User: The target is chemotaxis protein CheX from an unclassified Ammoniphilus.

Target sequence: MDEKIAPIIEGTLESISTIIPLPVSFQSPTWFKAPVHQKELGVLVSLTGDLHIRFILDGKMDTLCKLGESMFGMQLDNQMLESFAGELGNMIVGNLSTYLAGRGYVIDITPPTVMVGETKLYGFDQAVSIPFEMETIGQLNMVIIIDKD

Starting binder: MRRVRDRLVFAVRTPDGEVSEPLEIEFAAFLAELREARRAHPDPVVTRFPDPPPDAPYFPLAEIRVGGRTFILMRRRILDEEER

The predicted pose of the binder on its target:
Amino acid sequence: MDEKIAPIIEGTLESISTIIPLPVSFQSPTWFKAPVHQKELGVLVSLTGDLHIRFILDGKMDTLCKLGESMFGMQLDNQMLESFAGELGNMIVGNLSTYLAGRGYVIDITPPTVMVGETKLYGFDQAVSIPFEMETIGQLNMVIIIDKD
Amino acid sequence: MRRVRDRLVFAVRTPDGEVSEPLEIEFAAFLAELREARRAHPDPVVTRFPDPPPDAPYFPLAEIRVGGRTFILMRRRILDEEER
Repeated sequence: MDEKIAPIIEGTLESISTIIPLPVSFQSPTWFKAPVHQKELGVLVSLTGDLHIRFILDGKMDTLCKLGESMFGMQLDNQMLESFAGELGNMIVGNLSTYLAGRGYVIDITPPTVMVGETKLYGFDQAVSIPFEMETIGQLNMVIIIDKD
Repeated sequence: MRRVRDRLVFAVRTPDGEVSEPLEIEFAAFLAELREARRAHPDPVVTRFPDPPPDAPYFPLAEIRVGGRTFILMRRRILDEEER
């Protein structure tokens, strides 16, 4: 077991559960090698400094639309939806970064990058995929990319 | 060349009526307060605004009126001056 990655995975699960105000069910983390294949909408947020980790929140537009509607009580158009996804990714990773800073890591968080449309991301050895389900809403996937330098 | 970035901003107006200016708050706080207001008051009124003018740097997109409070989704447009 990678001692470095386990607390990052656990912190990510807790952050998602805290940020999303609905019951969340997690599937078992799955390791995989490049590329990350993101189909519709992805949000890239990175931690830099003592740690070099990329996070990709990946999901269908319809799922994000339903989540946004649940959270706001109104339907989001595409412009609002892309910004919402970015802010959601930022909140999840930001909450995790606060947790890590409390453990003595000197880290920074990058602004979210929203990727619209089919994208393949290369340039890493291993990543973890953590799918999570929100009942009546749908599934999103959190990808954690561990960079070696 | 001018770069334009749009960001969604979250604000709340208190029940002091139309003279109150909306107060920007963090996304997490916005959602928590909206959730509590919706739990206590099941009939929110949603208003969507027309598309903002292209040059408007700060403009409302929608508001949700619930429990005497107004929850506002704003657009903040950021212009990148280094490309002028």

All structures and effects on binding here are computed rather than measured.

The first step makes R7→H, F10→M and R48→H in the binder. R7 forms a salt bridge with target E87, F10 rests against target F72, and R48 hydrogen-bonds to the backbone of target Q75. What happens?

Model: The combination is predicted to impair binding, so the starting design remains the reference. No reliable bound structure emerges. Histidine is shorter than arginine and mostly uncharged, which may cost the E87 salt bridge, but the three effects cannot be separated.

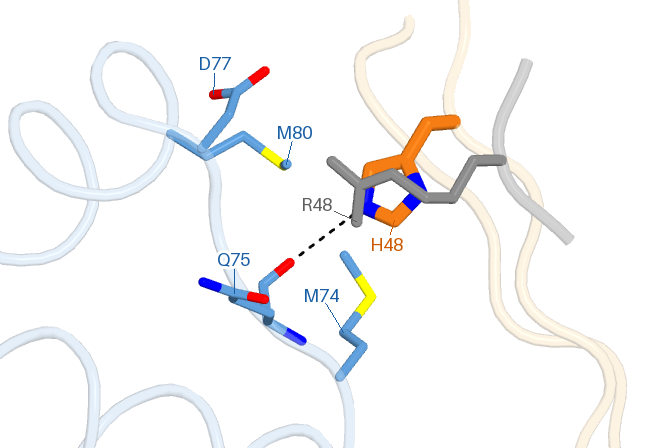
R48→H near target M74, Q75 and M80, with the old side chain gray, the new one orange and target residues blue. The close-ups each come from a single predicted structure, whose polar contacts are dashed; some don't hold up in repeat predictions, and the text doesn't count them.

User: What about L8→I, R48→D and R75→L? L8 lies against target S83, R48 bonds to the target's Q75 backbone, and R75 only grazes target Q79.

Model: This variant comes out far behind in the prediction, with its placement uncertain. Aspartate cannot donate arginine's hydrogen bond and might be repelled by nearby target D77, though either other substitution could matter as much.

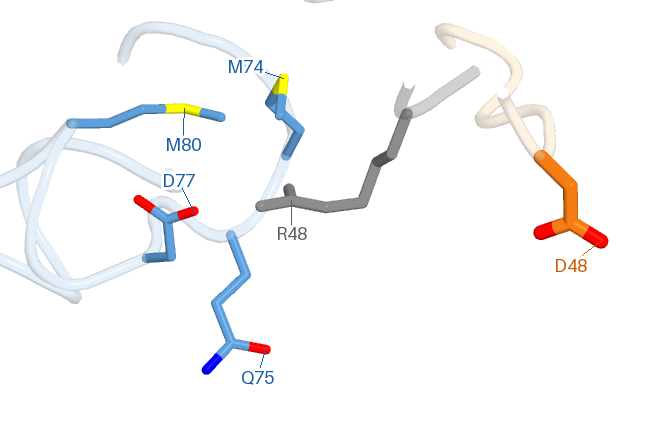
R48→D laid onto the reference pose, near target Q75, D77 and M80.

User: Next are R38→N and R75→K. R38 hydrogen-bonds to the backbone of target S70, and R75 brushes target Q79.

Model: Together they are predicted to impair binding. The model cannot place this binder confidently, but asparagine may be too short to reach the S70 backbone from the binder's helix.

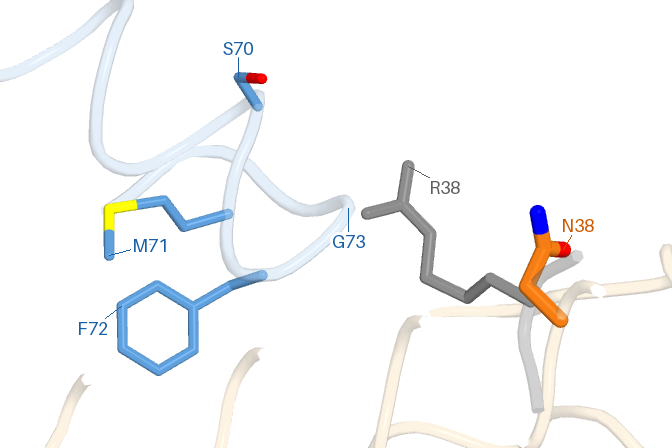
R38→N laid onto the reference pose, beside target S70, M71 and F72.

User: And P15→R, L31→P and F49→V? Helical L31 touches target M71 and F72, while the two loop residues have no lasting target contact.

Model: The design falls behind in the prediction and lacks a dependable pose. Proline is a plausible cause, since it disrupts helical hydrogen bonding right where the binder meets a hydrophobic patch.

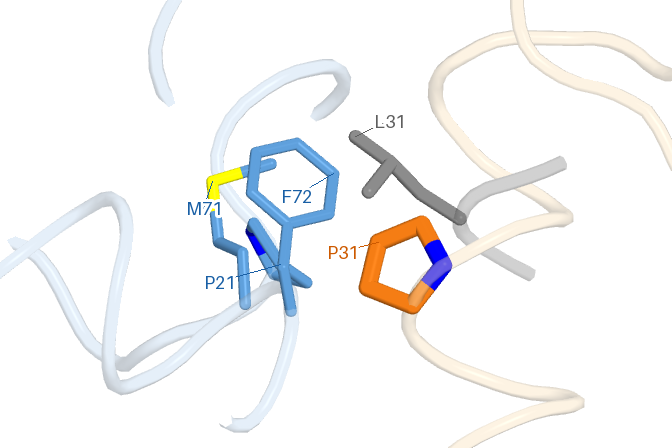
L31→P near target P21, M71 and F72.

User: Suppose we make F30→V, R48→H and L61→S. F30 contacts target F72, R48 bonds to the target's Q75 backbone, and L61 sits against target M80.

Model: This set is predicted to improve binding and becomes the reference. V30 has no steady target contact, H48 only skims target Q75 and M80, and S61 still touches M80. Binder F27 loses target F84, but binder M1 now meets target M115 and T119, and binder R2 forms a salt bridge with target E82. The gain may come from these N-terminal contacts, though how the substitutions produce them is unclear.

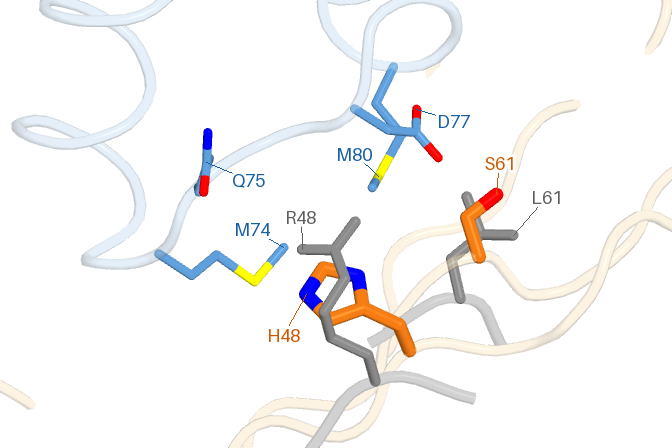
R48→H and L61→S near target M74, Q75 and M80.

User: From there, how do V4→Y, F27→M and L31→I fare? V4 touches target E82 and shares a backbone hydrogen bond with target V114. F27 contacts target F72, E87 and M91, and L31 contacts target M71 and F72.

Model: They are predicted to impair binding severely, and no trustworthy complex results. All three remain largely hydrophobic, so shape may be the issue: tyrosine adds bulk, methionine lacks a flat ring, and isoleucine branches closer to the backbone.

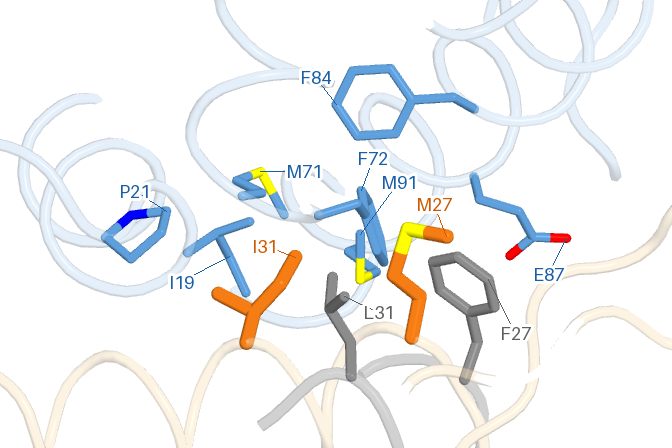
F27→M and L31→I near target M71, F72, E87 and M91.

User: What of L8→A with A11→R? L8 now nestles against target S83, F84 and E87, its backbone hydrogen-bonding to E87. A11 has no persistent target contact.

Model: The pair comes out far behind in the prediction, without a settled pose. Alanine probably leaves a gap against the target helix, although the arginine could also disturb the binder's own strand.

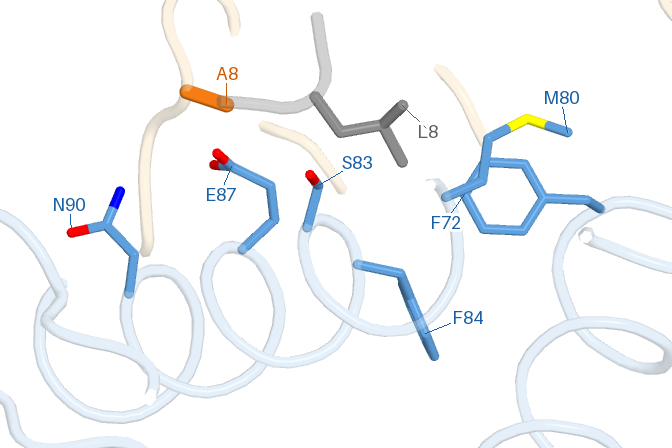
L8→A laid onto the reference pose, near target S83, F84 and E87.

User: Now take R3→K, L73→F and R75→Q. R3 touches target T113, L73 lies against target F72, M74 and M80, and R75 both rests on and hydrogen-bonds to target Q79.

Model: Binding is predicted to be greatly impaired. With the pose uncertain, I can only suggest that phenylalanine crowds the hydrophobic cluster or that the shorter glutamine misses Q79.

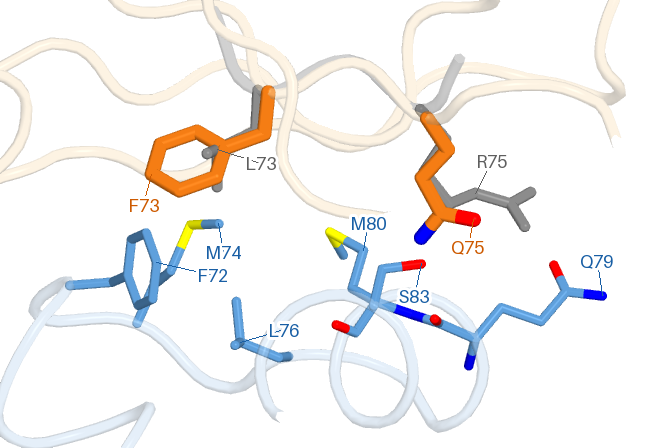
L73→F and R75→Q laid onto the reference pose, near target F72, M74, Q79 and M80.

User: How about D6→F and S61→N? D6 makes only glancing contact with target S83, and S61 touches target M80.

Model: This pair comes out ahead in the prediction and is carried forward as the reference. The F6 backbone hydrogen-bonds to target S83, N61 keeps the M80 contact, and binder R3 gains target M115. Binder L8 loses its bond to target E87, and binder L73 loses target M74. Phenylalanine may favor the strand shape and removes a negative charge near an acidic target helix, but neither substitution is tested alone.

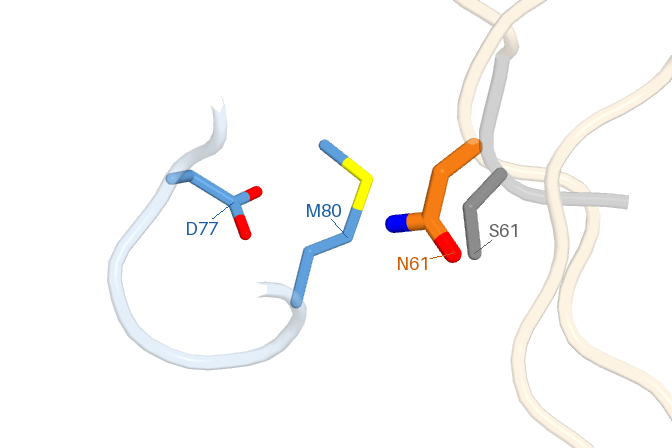
S61→N beside target D77 and M80.

User: Next, H48→R and N61→L restore two starting residues. H48 lightly touches target M74 and Q75, and N61 contacts target M80.

Model: The reversal is predicted to impair binding sharply. R48 regains its bond to the target's Q75 backbone, L61 lies against M80, and binder R7 adds packing against target E87. However, R7 loses target P112, binder R3 loses target M115, and binder L8 loses M80. The binder may sit less well overall, so a recovered hydrogen bond is no guarantee of progress.

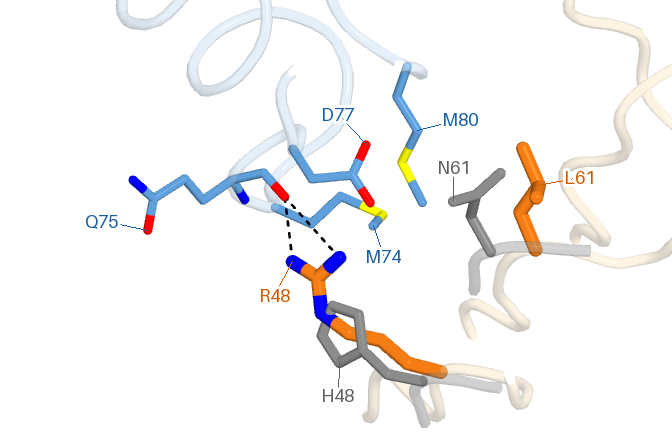
H48→R and N61→L near target M74, Q75 and M80.

User: What do F27→A, H48→R and R75→G do? F27 contacts target F72, E87 and M91, H48 skims target M74 and Q75, and R75 leans on target Q79.

Model: They leave the design far behind in the prediction, with no convincing pose. Alanine likely gives up the ring's hydrophobic packing, while glycine removes the side chain that meets Q79 and may loosen the binder's strand.

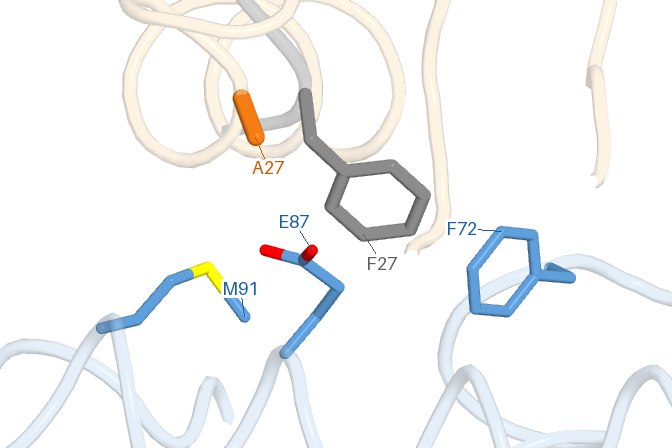
F27→A near target F72, E87 and M91.

User: Consider R7→F, L8→F and H48→F. R7 pairs with target E87 and touches target P112. L8 contacts target F72, M80, S83 and F84, and H48 grazes target M74 and Q75.

Model: The three phenylalanines are predicted to impair binding heavily, and the pose is unresolved. Position 7 can no longer form its salt bridge, and a ring may not fit the space that L8 fills.

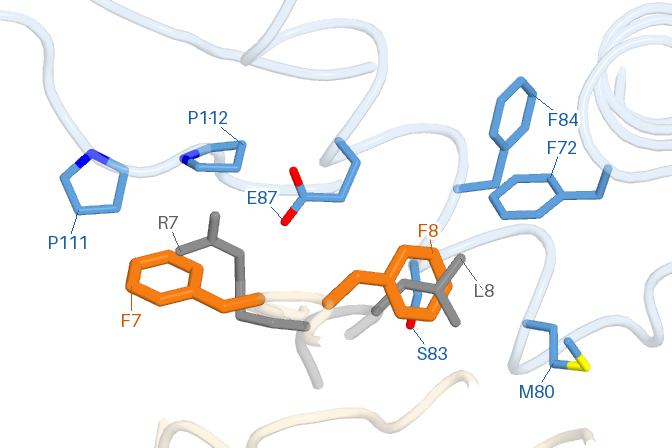
R7→F and L8→F near target S83, F84, E87 and P112.

User: And F6→D, H48→R and R75→G? The F6 backbone bonds to target S83, H48 brushes target M74 and Q75, and R75 rests on target Q79.

Model: This also lands far behind in the prediction, with no reliable placement. Aspartate restores a possibly unfavorable charge, but R75→G, shared with an earlier setback, is equally suspect.

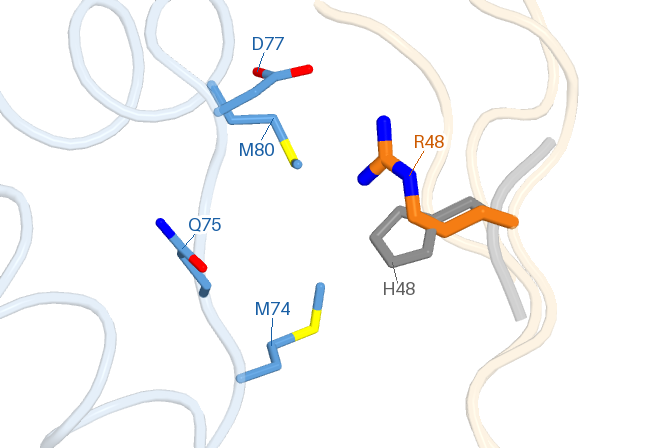
H48→R laid onto the reference pose, near target M74, Q75 and M80.

User: What about L8→Y, V46→F and H48→L? L8 touches target F72, M80, S83 and F84, V46 contacts target M74, and H48 lightly meets target M74 and Q75.

Model: These are predicted to impair binding markedly. No dependable structure shows why, though two bulky rings could cause crowding. Smaller, differently branched and larger residues at position 8 all appear in losing variants, suggesting a close fit for leucine.

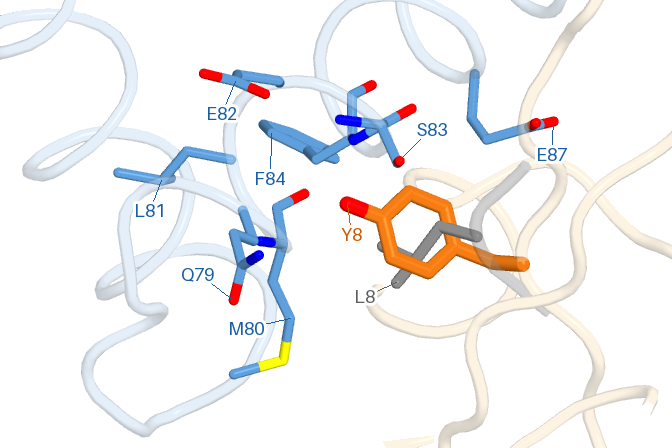
L8→Y laid onto the reference pose, near target M80, S83, F84 and E87.

User: Next come M1→L, F10→W and H48→R. M1 lies on target M115, G117 and T119, F10 contacts target F72, and H48 skims target M74 and Q75.

Model: The variant comes out ahead in the prediction and becomes the reference. L1 and W10 keep their predecessors' partners, and R48 bonds to the target's Q75 backbone. Binder L31 gains target M91 and binder R38 bonds to the target's M71 backbone, while binder L8 loses target M80 and binder R35 loses M71. The larger tryptophan may adjust packing around F72, though credit cannot be assigned. R48 is evidently tolerated here, which casts suspicion on the substitutions accompanying it earlier.

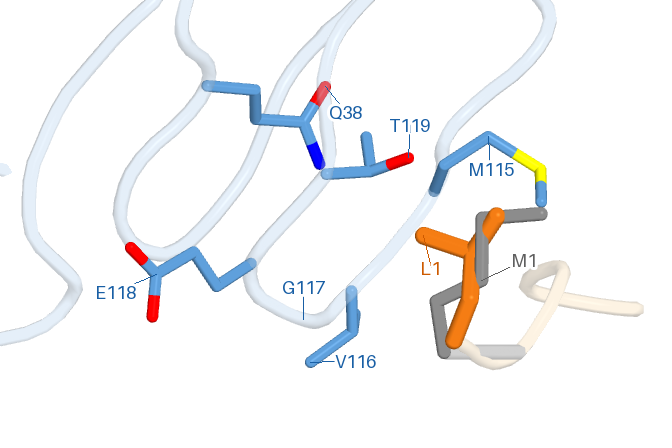
M1→L beside target M115, G117 and T119.

User: What happens with L8→A and L73→A? L8 touches target S83 and F84, and L73 touches target F72 and M80.

Model: Trimming both is predicted to impair binding strongly, so the reference stands. The pose is uncertain, but the alanines probably leave hollows where the binder's strands meet the target.

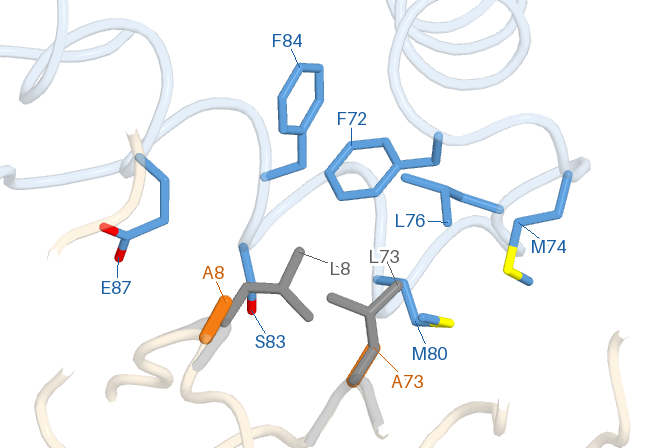
L8→A and L73→A laid onto the reference pose, near target F72, M80, S83 and F84.

User: Which design is best overall, and what does this target want?

Model: The best carries M1→L, D6→F, F10→W, F30→V and L61→N, with arginine back at position 48. It comes out far ahead of the start in the prediction, with a confidently modelled interface.

Final binder: LRRVRFRLVWAVRTPDGEVSEPLEIEFAAVLAELREARRAHPDPVVTRFPDPPPDAPYFPNAEIRVGGRTFILMRRRILDEEER

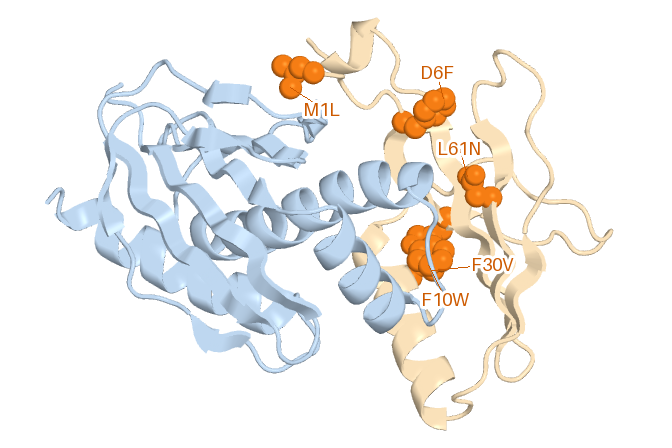
The whole final complex, with the target pale blue, the binder pale orange and side chains that differ from the start as orange spheres.

The predictions favor hydrophobic cover for target F72, M74, M80 and M91. Binder W10, F27, L31, L34 and L73 surround F72, binder V46, A62 and I64 meet M74, and binder L8 fits against target S83 and F84. The binder's N-terminus follows the target's V114 to T119 stretch, with nonpolar L1 packing there and R2 and V4 making backbone hydrogen bonds.

Around this core, they favor long, positively charged binder side chains: R2 and R7 for target E82 and E87, R38 for the target's S70 and M71 backbone, and R75 for target Q79. Binder position 48 accommodates arginine or histidine, depending on context, and the improved designs have a small polar residue at 61.

The predictions argue against replacing binder R7 or R75, reshaping L8, F27, L31 or L73, and putting proline in the contact helix. Because every step combines substitutions, each single-position preference remains an inference.